# Editing a minibinder against a Ruminococcus DUF2513 protein

The target was a DUF2513 domain-containing protein from Ruminococcus.

Target sequence: MKLNYDCVRELLLTLEENLVMDDSLSFPSLTLKQVCEKMPDFSRADIAYASTKLLEAEYIEANSIESDSKIIKIVYSSITYEGHQYLDSIRDSKLWNTVKKNAKALTFELVKKLAEIYVVNQFTP

Starting binder sequence: NGAGAGSRAARRRRRRARRVRVLLQVLESEAEDAYEETVEYVEELAEEKGFSERKKQRFLALLREEHEEIEREDRQDVIEEVRAQ

Backbone model:
């Protein structure tokens, strides 16, 4: 399964907005269900996969309850210091859209180049 | 104050450098995905049109060279956009 970088970015933004410590200094939390409800544009599978990778990268703190290679529940507690640094690098929408636009344009240019190569080589064995 | 100004400049440079590095990692991952899709298309085309293995490998070699050139240009675009911030 490929990592959906848009999903990763939106997940971190959602956690930043909703994992809020108030003056009681109680530790906040969110469940996978609550996160999915706040991210309707992404599938539960995309969100869960992104969560597992952010956990592996130590960008978030969360408890993942699993059985036989199946995620049953995730409870998110915080974004780590490194997670905040990563989010800072990707949060700007203009820069992010530039990256996504260039990646998308690359596919188009490769297909166009392939068509040109094919036309040139159609007369060779 | 001079030391404080130098320290703030150093922190800004480190943040900018991290931003470039992270965004280029995302671009590289997405570019590799795009390249893999195009290679799969060449495999399908070679089968459909009956290309020899030599002709198929020639197409793949040219495609790889073009991919590397485009990715270099796209990296430079990201670097310039970050610097414009």
């Amino acid at each position: 399964m490929k990592l959906n970088y848009d999903c990763v970015r939106e997940l971190l933004l959602t956690l930043e907005e909703n994992l809020v410590m108030d003056d009681s200094l109680s530790f906040p939390s969110l469940t996978l269900k609550q996160v999915c409800e706040k991210m309707p544009d992404f599938s539960r599978a995309d969100i869960a996969y992104a969560s597992t990778k952010l956990l592996e990268a130590e960008y978030i703190e969360a408890n993942s309850i699993e059985s036989d290679s199946k995620i049953i529940k995730i409870v998110y507690s915080s974004i780590t210091y490194e997670g905040h640094q990563y989010l800072d690098s990707i949060r700007d929408s203009k820069l992010w859209n530039t990256v996504k636009k260039n990646a998308k344009a690359l596919t188009f240019e490769l297909v166009k180049k392939l068509a040109e190569i094919y036309v040139v080589n159609q007369f060779t064995p | 104050n001079g030391a404080g100004a130098g320290s703030r400049a150093a922190r800004r440079r480190r943040r900018r450098a991290r931003r470039v590095r992270v965004l280029l990692q995302v671009l590289e991952s997405e570019a590799e995905d795009a390249y893999e899709e195009t290679v799969e298309y060449v495999e399908e085309l070679a089968e459909e049109k009956g290309f020899s293995e030599r002709k198929k490998q020639r197409f793949l070699a040219l495609l790889r060279e073009e991919h590397e050139e485009i990715e270099r240009e796209d990296r430079q675009d990201v670097i310039e956009e970050v610097r414009a911030q």

All structures here, and the effect of every sequence change, were computed rather than measured.

## The nonpolar patch around the target's Trp96

The first mutant, V26I, was predicted to stabilize the complex. On the binder's first helix, Val26 had rested against the target's Tyr5, Trp96 and Val99. Isoleucine kept the aromatic partners, though not Val99, and the binder's Ala31 gained a contact with the target's Leu106. The extra carbon may have fitted the rings more snugly. This mutant became the running best.

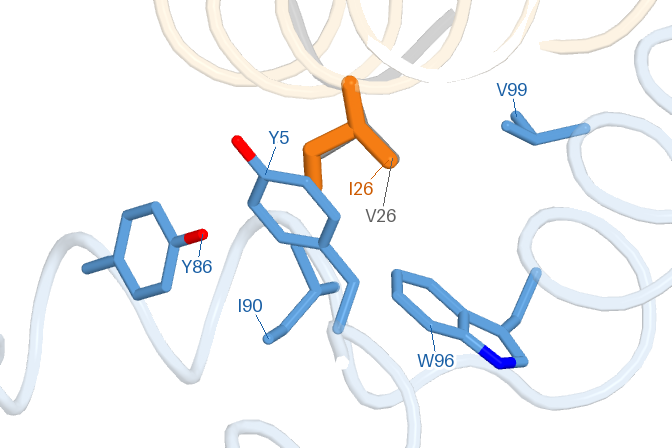
V26I, with the old side chain in gray, the new one in orange and target residues, including Tyr5, Trp96 and Val99, in blue. Here and below, any dashes link polar atoms that lie close in one sampled model; the discussion ignores those that don't recur across predictions.

One turn earlier, L23Q was computed to be strongly unfavorable. The binder's Leu23 had nestled among the target's Ile90, Leu95 and Val99, and with glutamine the binder could not be placed reliably. Those nonpolar side chains offer an amide no hydrogen bonds, which probably made it costly to bury.

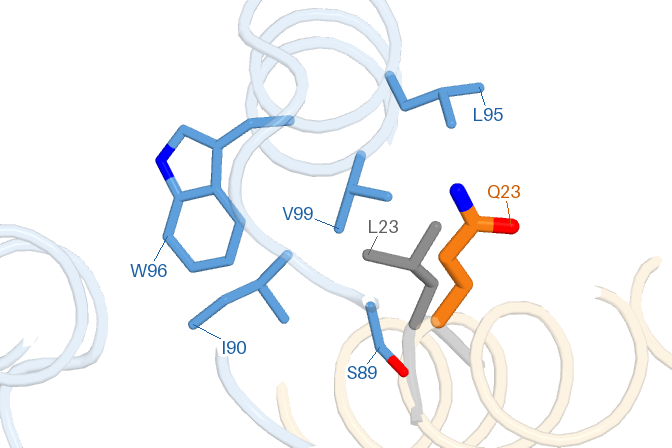
L23Q laid onto the earlier pose, near the target's Ile90, Leu95 and Val99.

## Polar edges and the second helix

E81R left predicted stability about the same. On the binder's second helix, Glu81 had formed a salt bridge with the target's Lys94 and touched Leu95. Arginine lay against the target's Thr98 instead, while the binder's Asp77 gained a hydrogen bond to the target's Asn102. The salt bridge seemed replaceable, but with no clear gain the edit was dropped.

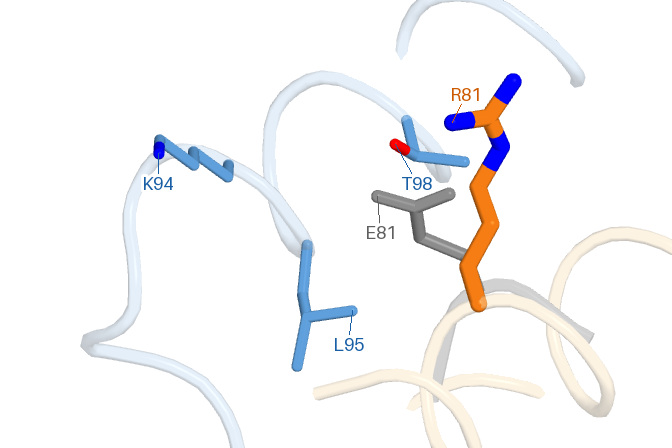
E81R beside the target's Lys94, Leu95 and Thr98.

Back on the first helix, E30Q was computed to be roughly neutral and was also set aside. The binder's Glu30 had touched the target's Tyr5 and paired with Lys100, whereas glutamine met Ala103. Exposed salt bridges often contribute little because water competes for both charges, which may explain the tolerance.

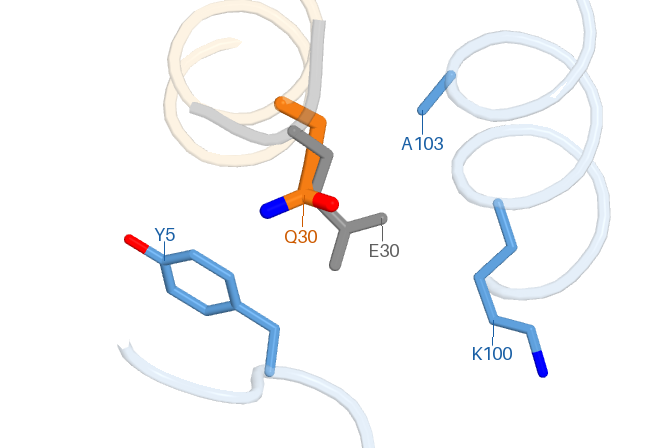
E30Q with the target's Tyr5, Lys100 and Ala103.

L62Q made no appreciable difference to the prediction, so leucine stayed. At this second-helix position, both side chains leaned on the target's Ile117. Unlike position 23, the site may be open enough for glutamine to make contact with its carbons while keeping its amide in water.

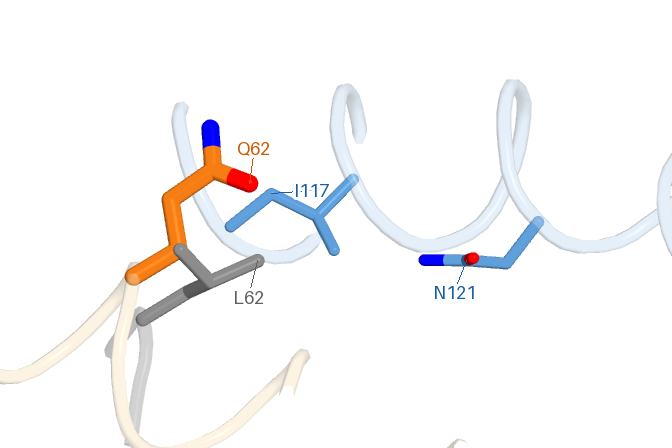
L62Q near the target's Ile117 and Asn121.

The computed effect of V78I was likewise negligible. Isoleucine on the binder's second helix touched the target's Val99 just as valine had. Elsewhere, contacts with the target's Val111 and Ala115 appeared while others, including a salt bridge to its Glu82, disappeared. The exchange apparently balanced out, and the edit was not kept.

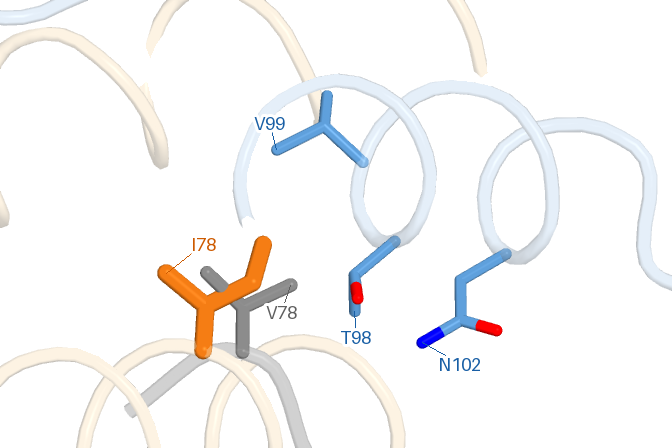
V78I alongside the target's Thr98, Val99 and Asn102.

E66V was predicted to destabilize the complex. Glu66, midway along the binder's second helix, had lain against the target's Lys113, and the mutant had no dependable docking position. Valine is shorter, lacks a charge to complement lysine and is less suited to helices, and any of these could have mattered.

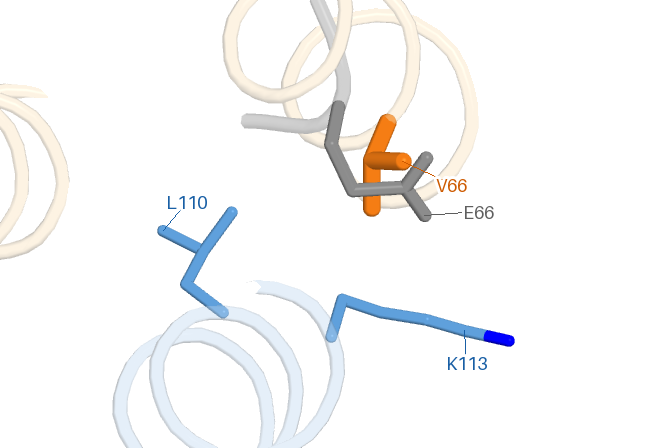
E66V next to the target's Leu110 and Lys113.

## Around the target's Leu95 and Trp96

With L23K, the complex was predicted to be greatly destabilized. Lysine replaced the binder leucine that had met the target's Ile90, Leu95 and Val99, and the binding arrangement became uncertain. Together with the glutamine result, this suggested that the patch needs a nonpolar partner.

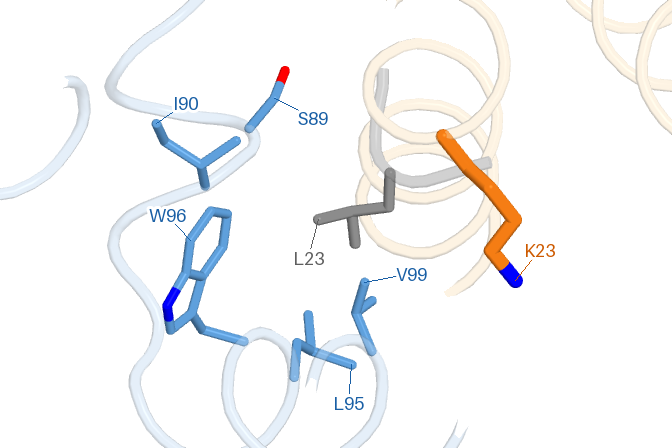
L23K overlaid on the earlier pose, facing the target's Ile90, Leu95 and Val99.

I26Y was computed to be highly unfavorable. The binder's Ile26 had fitted against the target's Tyr5 and Trp96, but tyrosine yielded no trustworthy model of the complex. A site that accepted valine and preferred isoleucine probably lacked room for a rigid ring tipped with a hydroxyl.

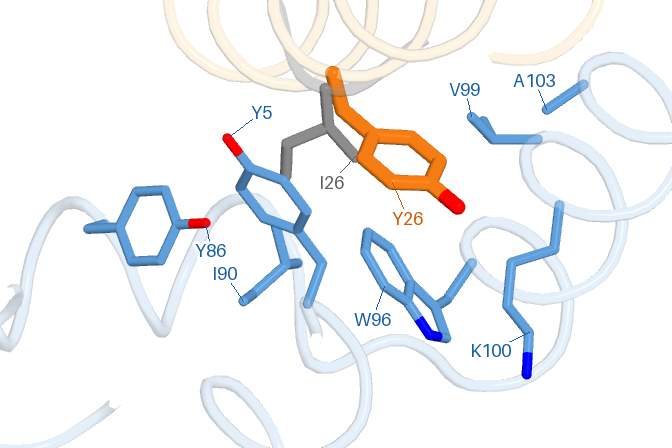
I26Y among the target's Tyr5, Tyr86, Ile90 and Trp96.

A large predicted destabilization followed from V82G. Near the end of the binder's second helix, Val82 had covered part of the target's Leu95. Glycine removes that side chain and tends to loosen helices, and either effect could explain why the binder's placement became doubtful.

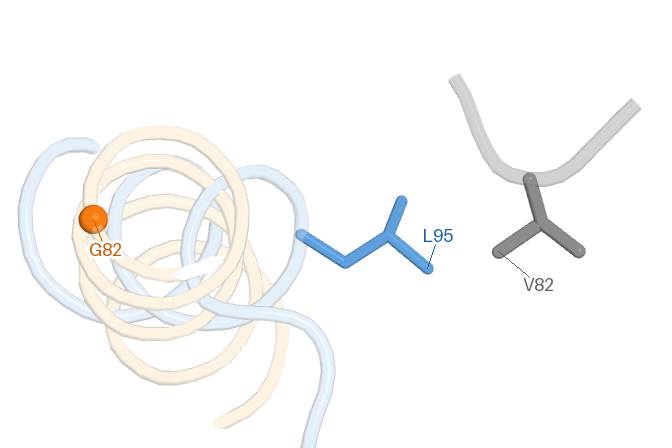
V82G placed on the earlier pose, by the target's Leu95.

## Small side chains and the flanks of the interface

A31G, on the first helix, was computed to be very unfavorable. The binder's Ala31 had touched the target's Leu106, and without its methyl group no well-defined complex emerged. The contact was small, so losing alanine's strong preference for a helix may have counted as much.

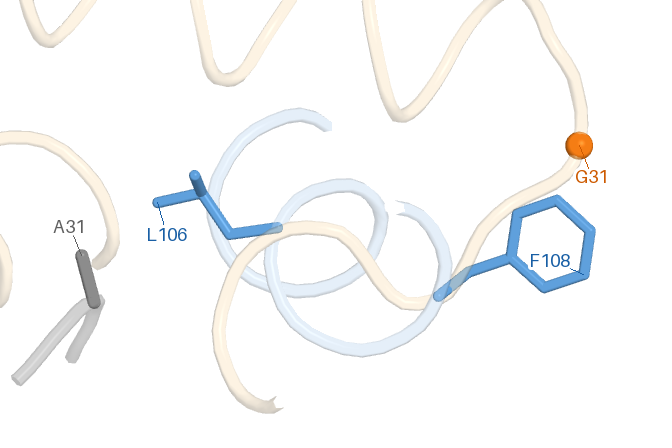
A31G superimposed on the earlier pose, with the target's Leu106 and Phe108.

E81Y was predicted to destabilize the complex severely. The binder's Glu81 had engaged the target's Lys94 and Leu95, while the tyrosine mutant could not be docked with any certainty. Since arginine had been tolerated, the lost salt bridge was an unlikely explanation by itself. This edge may suit flexible, charged side chains better than a stiff ring.

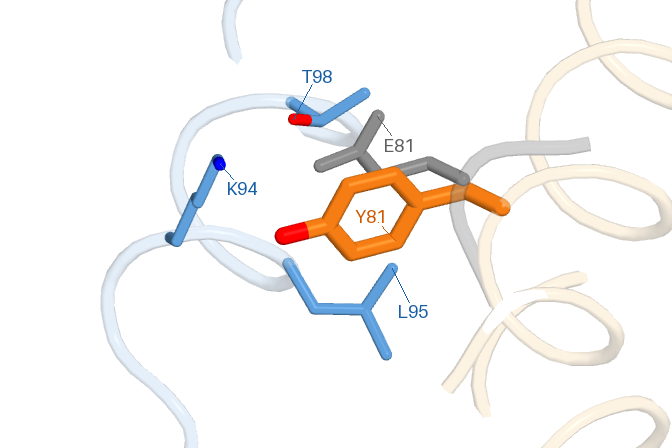
E81Y near the target's Lys94, Leu95 and Thr98.

For A34S, the computed effect was sharply unfavorable. Ala34 on the binder's first helix had sat against the target's Thr107, and serine left the binding geometry unresolved. In a close fit, even an added hydroxyl can be costly if it leaves water without finding a partner.

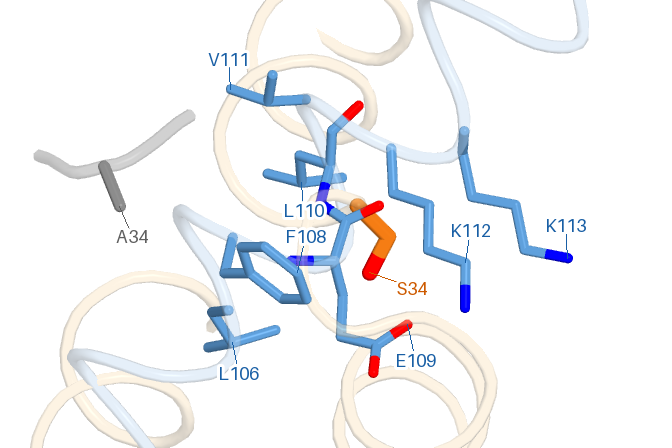
A34S laid over the earlier pose, with the target's Leu106, Leu110 and Val111.

V22K was predicted to be strongly destabilizing. On the first helix, the binder's Val22 had been tucked against the target's Tyr86 and Ser89. The mutant gave no reliable arrangement, plausibly because a long, charged side chain could not replace a compact nonpolar one there.

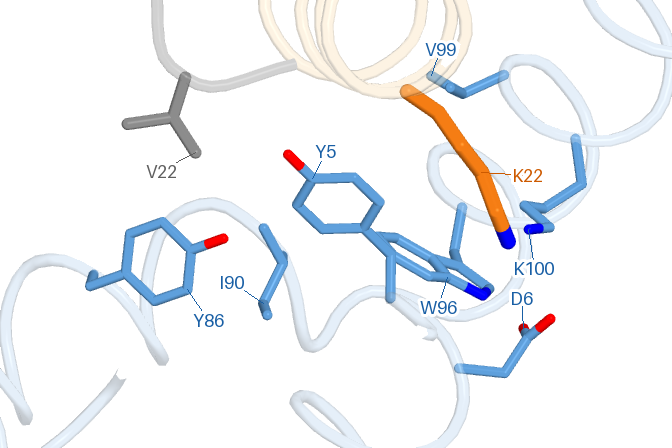
V22K mapped onto the earlier pose, near the target's Tyr86, Ile90 and Trp96.

## The target's Asn102, Leu110 and Gln85–Ser89 stretch

T38L was computed to be unfavorable. Thr38 on the binder's first helix had touched the target's Leu110, and with leucine the binder's position was uncertain. A nonpolar residue would seem a natural match, so shape may have been the problem: threonine branches at its first side-chain carbon, while leucine branches farther out.

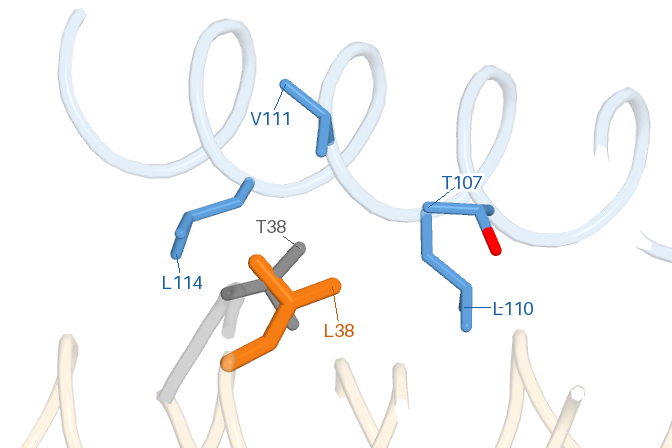
T38L with the target's Thr107, Leu110, Val111 and Leu114.

D74S was predicted to stabilize the complex substantially. On the binder's second helix, Asp74 had simply touched the target's Asn102, whereas serine both touched it and formed a hydrogen bond. Farther away, the binder's Lys55 gained hydrogen bonds to the target's backbone at Gln122 and Thr124. A small, neutral hydroxyl was probably easier to fit against the amide than a charged carboxylate. D74S joined V26I in the running best.

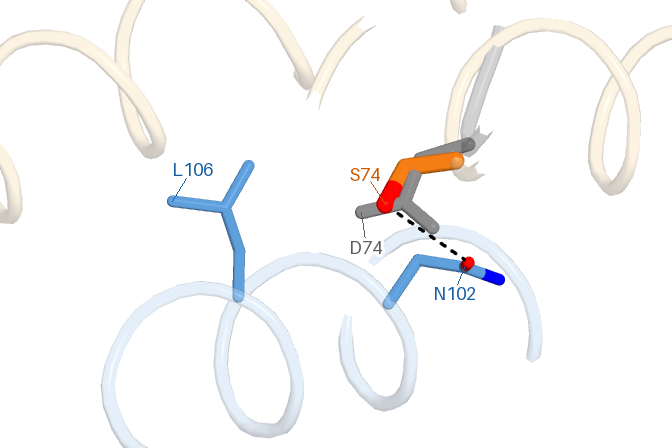
D74S beside the target's Asn102 and Leu106.

On the first helix, R18F was computed to be markedly unfavorable. Phenylalanine still touched the target's Gln85, as the binder's Arg18 had. The neighboring binder residue Arg19, however, lost its salt bridge to the target's Asp88 and its contact with Leu95. Replacing a positive charge with a ring may have unsettled this polar, acidic stretch.

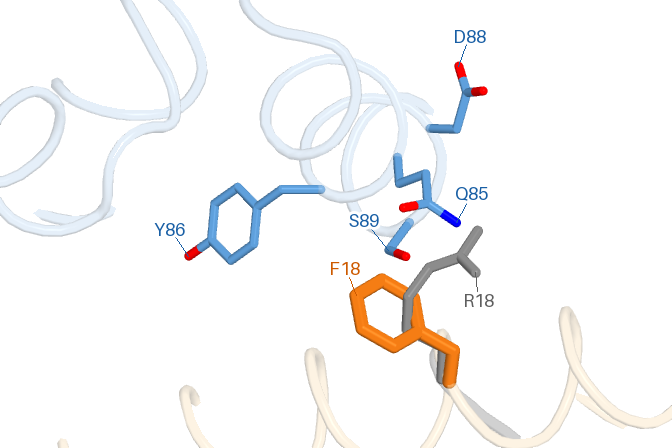
R18F with the target's Gln85, Tyr86, Asp88 and Ser89.

T38I was predicted to stabilize the complex. Where the binder's Thr38 had reached only the target's Leu110, isoleucine also met Val111 and Leu114. Nearby, the binder's Ser29 gained a hydrogen bond to the target's Tyr5, and its Glu37 paired with the target's Lys2. Isoleucine keeps threonine's branching while adding nonpolar surface, which may explain why it fared better than leucine, although leucine was tried before D74S was in place. The edit was added to the running best.

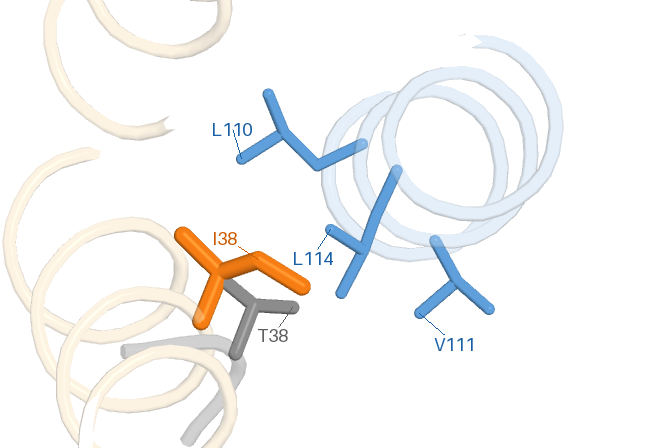
T38I against the target's Leu110, Val111 and Leu114.

R19Y brought a large predicted destabilization. On the binder's first helix, Arg19 had spanned the target's Ser89 and Leu95, but tyrosine kept only Ser89. The salt bridge from the binder's Arg18 to the target's Glu82 also vanished, as did the hydrogen bond to the target's Tyr5. Arginine's flexible reach and positive charge apparently suited this edge better than a ring.

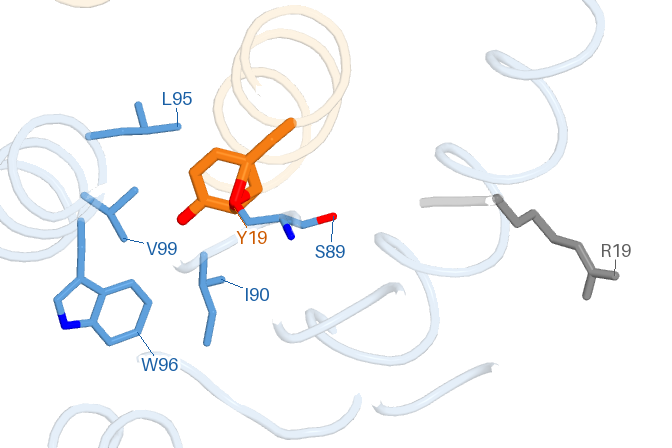
R19Y with the old binder laid onto the new pose, near the target's Ser89 and Leu95.

## The complex as a whole

The best design overall carried V26I/T38I/D74S. It had a confidently modelled interface and was predicted to form a much more stable complex than the starting binder.

Final binder sequence: NGAGAGSRAARRRRRRARRVRVLLQILESEAEDAYEEIVEYVEELAEEKGFSERKKQRFLALLREEHEEIERESRQDVIEEVRAQ

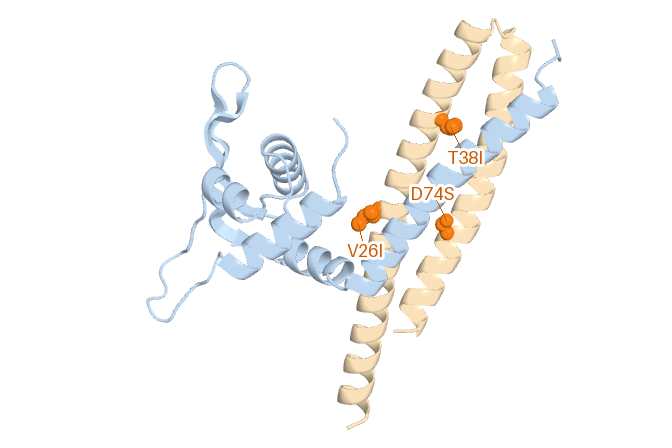
The final complex, with the target in pale blue, the binder in pale orange and the side chains that differ from the start as orange spheres.

## What this target wants from a binder

The predictions favor closely fitted nonpolar side chains along the binder's first helix: valine at 22 against the target's Tyr86, leucine at 23 against Ile90, Leu95 and Val99, isoleucine at 26 against Tyr5 and Trp96, and isoleucine at 38 against Leu110, Val111 and Leu114. They also favor keeping the binder's Ala31, Ala34 and Val82. The binder's Phe59 met the target's Leu114, Ile117 and Tyr118 in the final model, but its importance was never tested.

Among polar positions, the predictions favor serine at binder position 74 to hydrogen-bond with the target's Asn102, arginines at 18 and 19 near its acidic Glu82 and Asp88, and glutamate at 66 beside its Lys113. Binder positions 30, 62 and 78 tolerated the substitutions tried, and 81 accepted a reversal of charge.

The changes computed to be unfavorable, and so worth avoiding in the binder, were lysine at 22, lysine or glutamine at 23, aromatic rings at 18, 19, 26 or 81, glycine at 31 or 82, serine at 34, leucine at 38 and valine at 66. The predicted gains all came from modest changes in size, shape or charge at positions already touching the target.